Engineer: What is the target, and where does the binder sit on it?

Analyst: It is a phage gp6-like head-tail connector protein from Hyphomicrobiales. The site is a mostly helical surface where hydrophobic side chains lie among several histidines. The structures and outcomes here are all computed predictions, with no binding measured.

Engineer: Here is the target sequence: MIDLAAAKSHCRVDHDEDDAAITAMIAAASGHFESVGVDMSAAPLPAAVTHAVLMLVAHFYQHREAVSHTQTAATQIGVDRLIQPYREVSL

The starting design is a 91-residue minibinder: SRKEVKRKIIKAIKLLLISLIKAAKIKLSKEPDAEKRYIKKAKTAQNFDELIDLEKDILEKEGDNLTEEDKESLNSLIEVSEMLKDKLESQ

Computed backbone of the complex, before any changes:
């Protein structure tokens, strides 16, 4: 299971304002692996899988600022656009 | 379709690899065009084998210029790429 605190540390985030967005990014990244049959509930996850999820989350987080200058609904819309293709894989 | 899932996952791996290349200190190597060359190869890769070969090539040739954190990330990307190849090509 990918921990929100680990993801925030990887993104170098020390506030709670983006917790919902980061949680959605974790879900989108994890969905990639679930769609191809990786057991994301395994304890422990393979370290490489955990690391790849965190790398994806950091990529999404970094690019959320390139989509929007505001910390409003527009920022959330930008995040949704970044992660949408990965959600389609997990259907 | 499996072809669509495969394409989306390859695109995700390309994004991670390109982000890693840009964030790593490869540009501080004695071969200043190496970063551009690796990014071009990553963008043109069309299958998991080409991506895995490139990932391993970067690790082998640029390992002395990478931090331990960057090497760990690249190793994780190799393992994930191999795992995803096996899952998608075994079906």
């Amino acid at each position: 299971m990918i921990d929100l605190a680990a993801a925030k540390s990887h993104c170098r985030v020390d506030h709670d304002e983006d917790d919902a967005a980061i949680t959605a990014m974790i879900a989108a990244a994890s969905g990639h692996f679930e769609s191809v049959g990786v057991d994301m509930s395994a304890a422990p996850l393979p370290a490489a899988v955990t690391h790849a999820v965190l790398m994806l989350v950091a990529h999404f987080y970094q690019h959320r600022e390139a989509v929007s200058h505001t910390q409003t609904a527009a920022t959330q819309i930008g995040v949704d656009r970044l992660i949408q293709p990965y959600r389609e894989v997990s259907l | 379709s499996r072809k669509e899932v495969k394409r989306k996952i390859i695109k995700a791996i390309k994004l991670l690899l390109i982000s890693l290349i840009k964030a790593a200190k490869i540009k501080l190597s004695k071969e200043p065009d190496a970063e551009k060359r690796y990014i071009k190869k990553a963008k043109t890769a069309q299958n998991f084998d080409e991506l895995i070969d490139l990932e391993k090539d970067i690790l082998e040739k640029e390992g002395d210029n990478l931090t331990e954190e960057d090497k760990e990330s690249l190793n994780s990307l190799i393992e994930v790429s191999e795992m995803l190849k096996d899952k998608l090509e075994s079906q």

How do they meet?

Analyst: Through the binder's first and fourth helices. The first reaches target residues including His32, Val36, Met55, Leu56 and His59, while the fourth lies against the target's Phe33, Ala48, Val49, His51 and Ala52.

Engineer: The first step mutates the binder with Lys8→Asn, Ile9→His and Ser73→His. What happens?

Analyst: It ranks worse, so the start remains the working design. Lys8 originally forms a salt bridge with target Glu88, Ile9 rests against target His32 and Val36, and Ser73 hydrogen-bonds to target His51. The variant cannot be placed reliably, and the three effects cannot be separated.

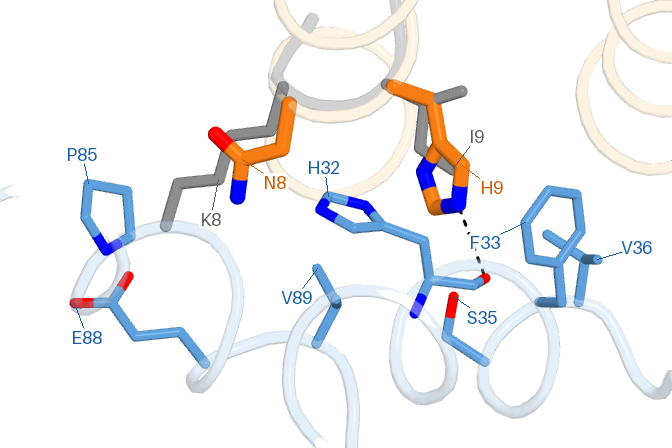
Ile9→His and Lys8→Asn near target His32, Val36 and Glu88, with old side chains gray, new ones orange and target residues blue. Throughout, dashed lines are the polar contacts of just the one model drawn; some don't hold up in repeat predictions, and the text doesn't count them.

Engineer: What about Ser76→Ala, in the fourth helix?

Analyst: Predicted affinity decreases. Ser76 sits against target Ala48 and His51 and hydrogen-bonds to the histidine. Alanine lacks the hydroxyl for that bond, which may be why no dependable binding arrangement emerges.

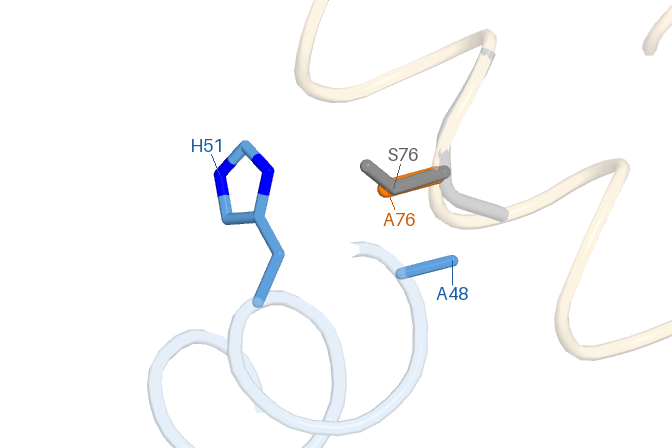
Ser76→Ala, laid onto the earlier design's pose, beside target Ala48 and His51.

Engineer: And Ser19→Asp, in the first helix?

Analyst: The modelled interface improves greatly, and this becomes the working design. Serine already hydrogen-bonds to target His59; aspartate keeps that bond and also packs against the histidine. Its carboxylate is plausibly a stronger partner for the ring, especially if the histidine carries some positive charge.

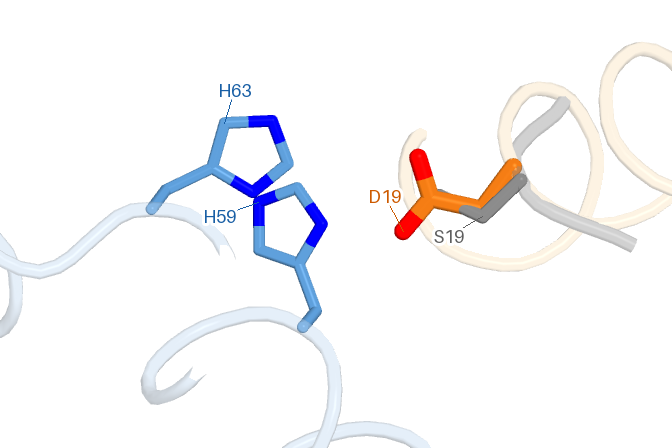
Ser19→Asp with target His59 and His63.

Engineer: How do Lys8→Asp, Leu16→Ile and Leu28→Glu fare together?

Analyst: They are predicted to boost binding, and all three are carried forward. By now Lys8 only grazes the target, as does its replacement, and loop position 28 has no steady contact either way. Ile16 covers target Met55 and Leu56, as leucine does.

Elsewhere, binder Ile9 gains target Phe33, binder Leu20 gains target Met55, and binder Ser73 recovers its hydrogen bond to target His51. Binder Ala12 and Leu84 lose target Tyr86 and Phe33, respectively. Isoleucine's different branching may reseat the helix, but no one mutation can be credited.

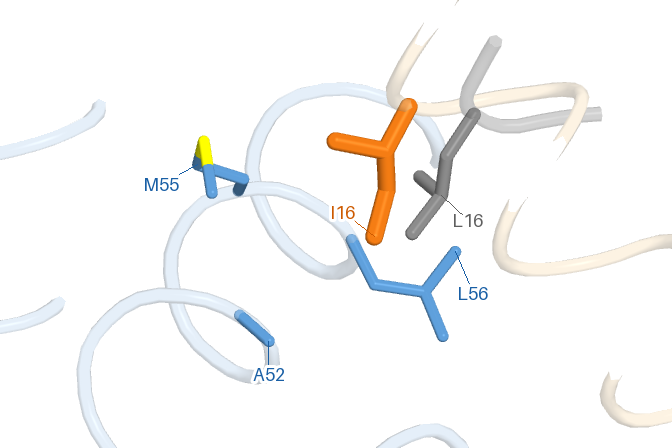
Leu16→Ile with target Ala52, Met55 and Leu56.

Engineer: What does Met83→Arg do?

Analyst: Predicted affinity decreases sharply. Met83, in the fourth helix, lies against target Val49, and with arginine the binder has no reliable placement. A charged group is probably costly on this nonpolar patch.

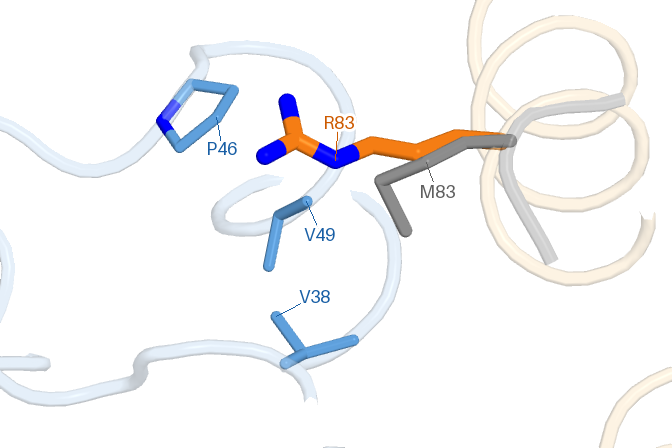
Met83→Arg, overlaid on the earlier pose, with target Val38, Pro46 and Val49.

Engineer: The next step combines Ile9→Val, Asp19→Asn and Glu79→Asp. How does it rank?

Analyst: Far worse, and the complex becomes uncertain. Valine shortens the side chain that meets target His32, Phe33 and Val36, asparagine removes the charge beside target His59, and aspartate shortens the reach toward target Ala48. Each looks conservative, yet any could contribute.

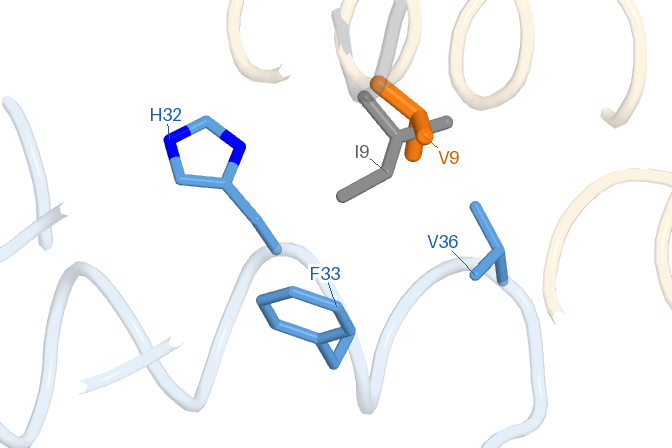
Ile9→Val, overlaid on the earlier pose, with target His32, Phe33 and Val36.

Engineer: And Glu4→Asp with Asp19→Gln?

Analyst: The modelled interface deteriorates badly, leaving no trustworthy pose. Glu4 has no steady target contact, so suspicion falls on position 19. Glutamine can form hydrogen bonds, but it is longer than aspartate and neutral, and may suit target His59 poorly.

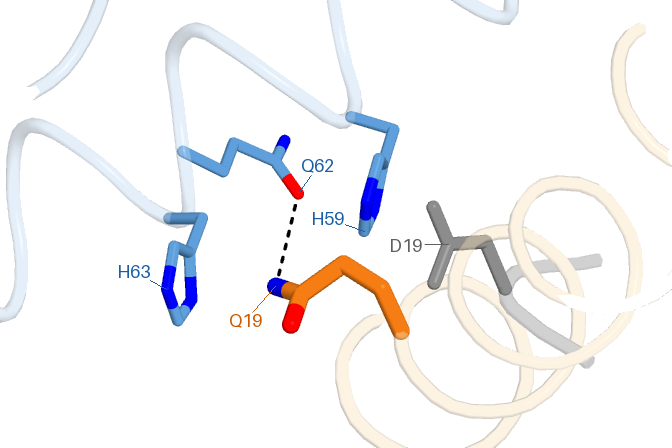
Asp19→Gln with target His59, Gln62 and His63.

Engineer: What comes of Ser76→Gly?

Analyst: It is predicted to diminish binding greatly, and no convincing complex forms. Glycine removes the side chain that touches target Ala48 and bonds to target His51. Its flexibility may also weaken the binder's fourth helix.

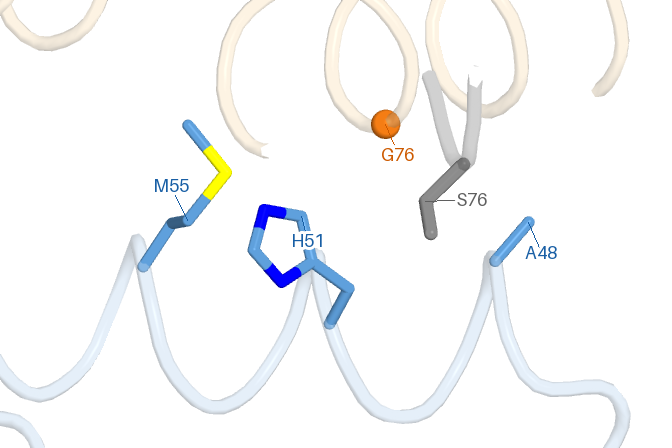
Ser76→Gly with target Ala48, His51 and Met55.

Engineer: How about Val5→Met, early in the first helix?

Analyst: Predicted affinity is about the same, so valine stays. Valine touches target Ser35 and Val36, whereas methionine keeps only Ser35. This position seems to tolerate a longer side chain without profiting from it.

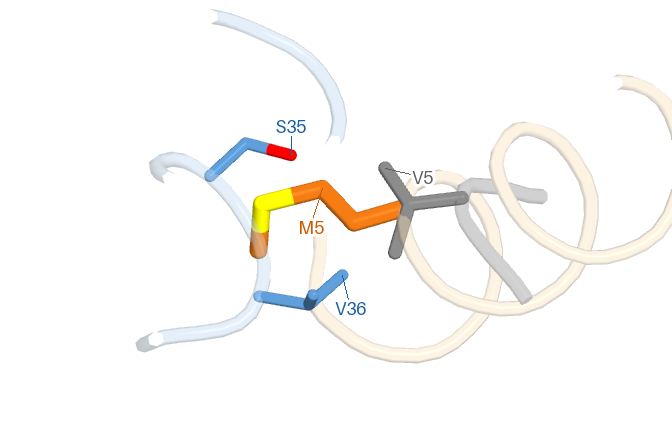
Val5→Met with target Ser35 and Val36.

Engineer: And Glu72→Gln, in the fourth helix?

Analyst: The ranking hardly moves, and glutamate stays. Both side chains only brush target His51, which suggests that the negative charge here contributes little.

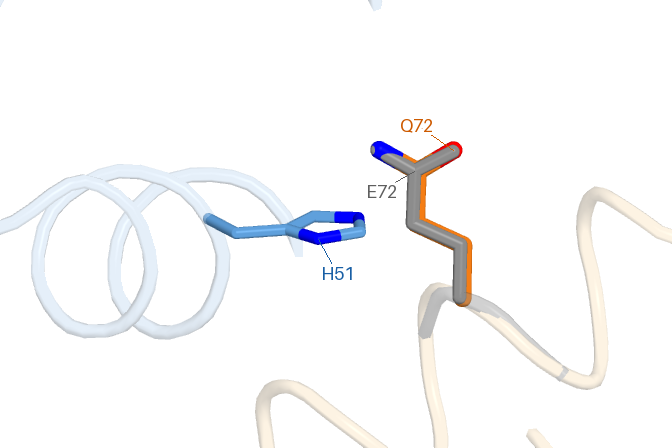
Glu72→Gln beside target His51.

Engineer: What happens with Asp8→Ala, Ala12→Leu and Ser76→Ala?

Analyst: The modelled interface deteriorates. Position 8 loses its faint touch on target His32, while Leu12 keeps target Leu56 and adds His32, and binder Leu84 regains target Phe33. Ala76 still sits against target Ala48 and His51 but makes no hydrogen bond. That loss may outweigh the added packing, consistent with Ser76→Ala alone, though this step does not isolate it.

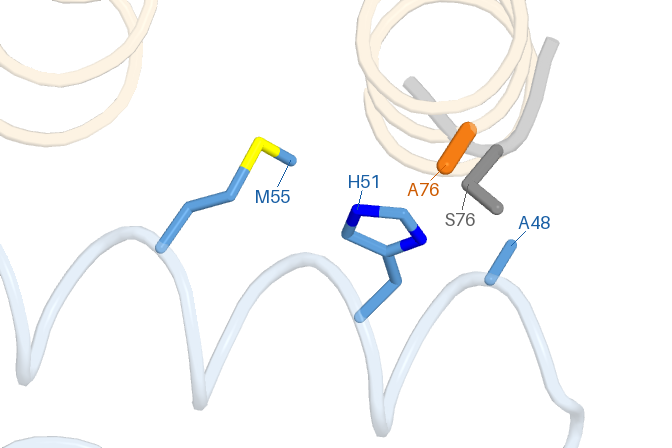
Ser76→Ala with target Ala48, His51 and Met55.

Engineer: Next come Asp8→Lys, Asp19→Val and Ser73→Ile. What is the result?

Analyst: A large decrease in predicted affinity, with no dependable placement. Asp8 only skims target His32, but Asp19 and Ser73 hydrogen-bond to target His59 and His51, respectively. Their nonpolar replacements cannot make those bonds, which probably matters more.

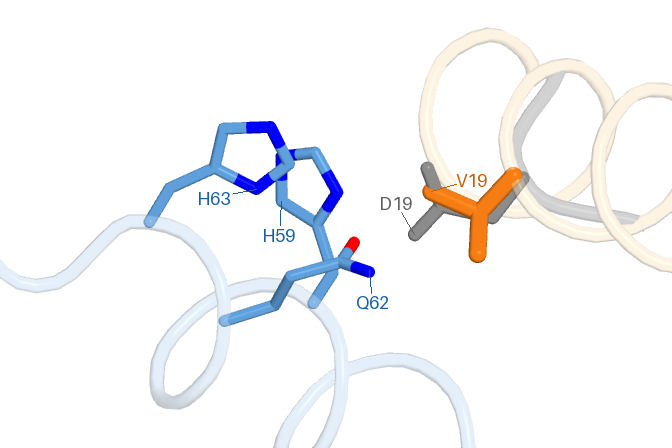
Asp19→Val, overlaid on the earlier pose, with target His59, Gln62 and His63.

Engineer: What about Val80→Ala?

Analyst: It ranks far worse. Val80, in the fourth helix, nestles among target Phe33, Ala48, Val49 and Ala52. The variant's pose is uncertain, but alanine, lacking valine's two methyl branches, would likely leave this hydrophobic pocket underfilled.

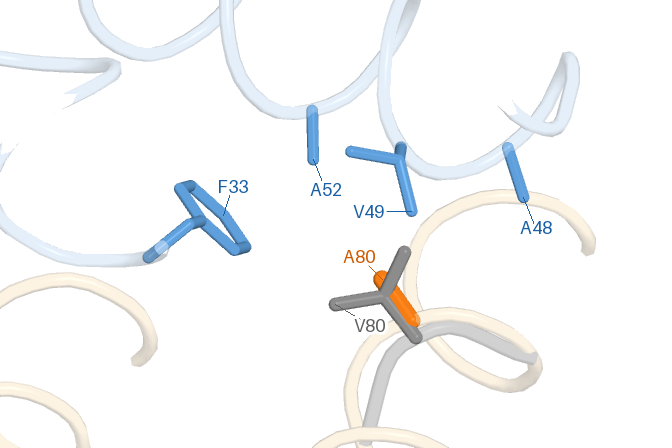
Val80→Ala, overlaid on the earlier pose, among target Phe33, Ala48, Val49 and Ala52.

Engineer: And Asp19→Val by itself?

Analyst: That is predicted to diminish binding severely, and the binder finds no reliable seat. Valine has neither a charge nor a side-chain hydrogen bond to offer target His59. With the mutation isolated, this is direct evidence that the modelled interface depends on Asp19.

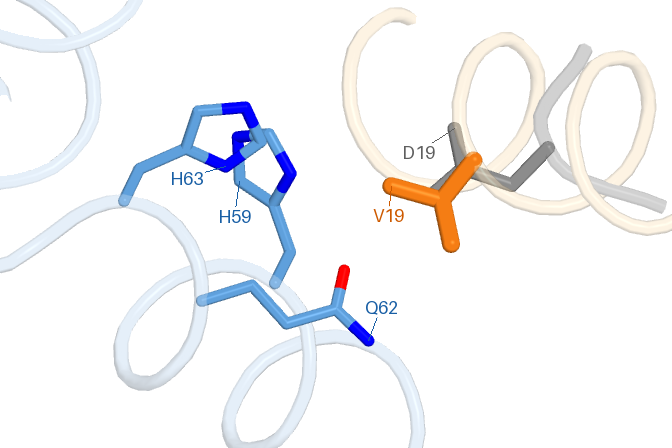
Asp19→Val with target His59, Gln62 and His63.

Engineer: How does Asp8→Asn do with Ala12→Pro?

Analyst: The pair ranks worse. Position 8 remains marginal, and Pro12 adds target His32 to the existing contact with target Leu56. Binder Ile13 and Leu77 gain target Phe33 and Met55, respectively, but binder Val5 loses target Ser35 and Val36, and binder Ile9 loses target Phe33. Proline interrupts a helix's backbone hydrogen bonding, so a distorted first helix could explain the rearrangement.

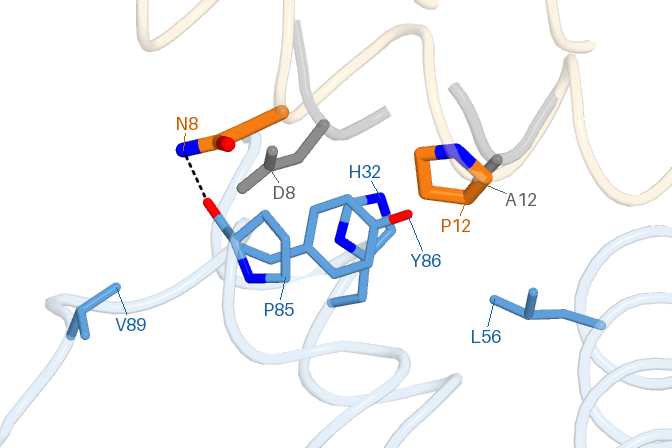
Ala12→Pro and Asp8→Asn with target His32, Leu56 and Pro85.

Engineer: What does Glu72→Ser change?

Analyst: The modelled interface holds about level, and the mutation is not kept. Serine, like glutamate, makes only glancing contact with target His51, so side-chain length seems unimportant here.

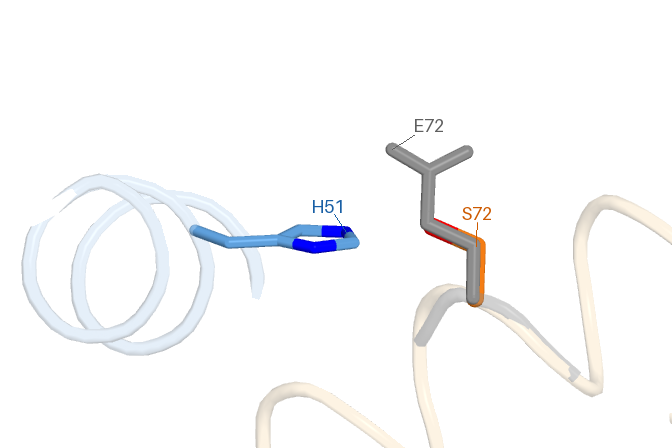
Glu72→Ser beside target His51.

Engineer: And Glu72→Arg with Leu88→Ala?

Analyst: Predicted affinity increases, and both enter the working design. Arg72 still only brushes target His51, while Ala88, late in the fourth helix, gives up most of leucine's contact with target Val36. Binder Leu84 gains target Phe33. Binder Lys87 gains target Val36 but loses target Val38 and a hydrogen bond to the backbone of target Gly37, and binder Ser73 loses its bond to target His51.

The smaller alanine might let the helix settle differently, but these mixed changes do not clearly explain the gain or assign it to either mutation.

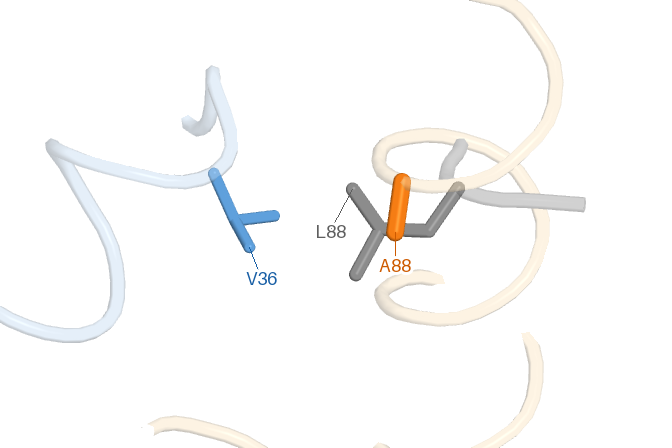
Leu88→Ala beside target Val36.

Engineer: What about Val80→Leu with Lys87→Ala?

Analyst: The modelled interface deteriorates sharply, with no credible pose. Leucine may crowd the pocket that valine occupies among target Phe33, Ala48, Val49 and Ala52. Alanine also removes the long side chain lying along target Val36 and Gly37, so either mutation or both could be responsible.

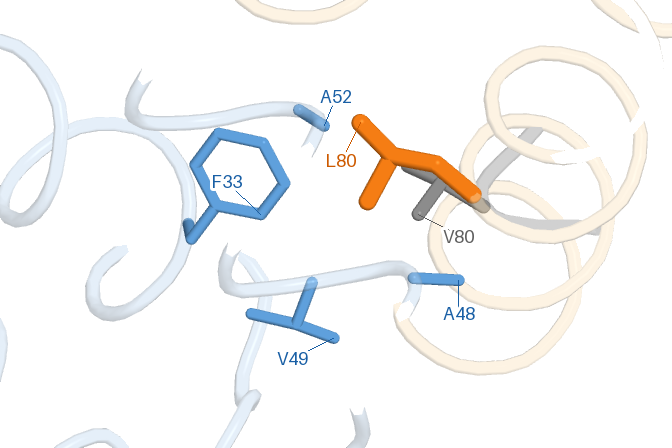
Val80→Leu, overlaid on the earlier pose, among target Phe33, Ala48, Val49 and Ala52.

Engineer: And Val5→Gln?

Analyst: It ranks about the same, and valine stays. Glutamine keeps target Ser35 but loses target Val36, which binder Lys87 also stops touching. As with methionine, the lost contact appears to cost little.

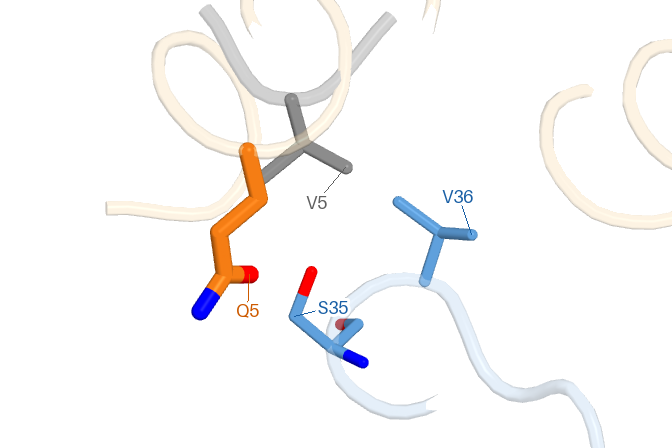
Val5→Gln with target Ser35 and Val36.

Engineer: Which design comes out best overall?

Analyst: The one carrying Lys8→Asp, Leu16→Ile, Ser19→Asp, Leu28→Glu, Glu72→Arg and Leu88→Ala. It ranks far better than the start, and its interface is predicted with confidence.

Its sequence is: SRKEVKRDIIKAIKLILIDLIKAAKIKESKEPDAEKRYIKKAKTAQNFDELIDLEKDILEKEGDNLTEEDKRSLNSLIEVSEMLKDKAESQ

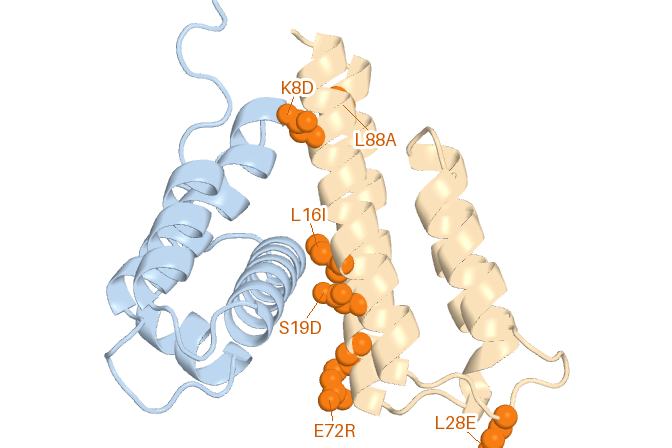
The whole final complex, with the target pale blue, the binder pale orange and side chains that differ from the start as orange spheres.

Engineer: So what does this target want from a binder?

Analyst: The predictions favor polar partners for two target histidines, alongside well-fitted hydrophobic packing. Binder Asp19 facing target His59 gives the clearest gain from a single mutation, and binder Ser76 supplies a small hydroxyl for target His51. They also favor binder Val80 in the pocket by target Phe33 and Ala52, and nonpolar Met83 against target Val49.

Binder Ile9, Ile16, Leu20 and Leu84 extend the packing across target Phe33, Val36, Met55 and Leu56, and binder Lys87 lies by target Gly37, though their individual contributions are not isolated. Binder positions 5 and 72 tolerate varied side chains.

The predictions argue against neutral replacements for the binder's Asp19, removing the Ser76 hydroxyl, shrinking Val80 or putting arginine at 83. Enlarging Val80 and placing proline in the first helix also look risky, although that evidence comes from combined mutations.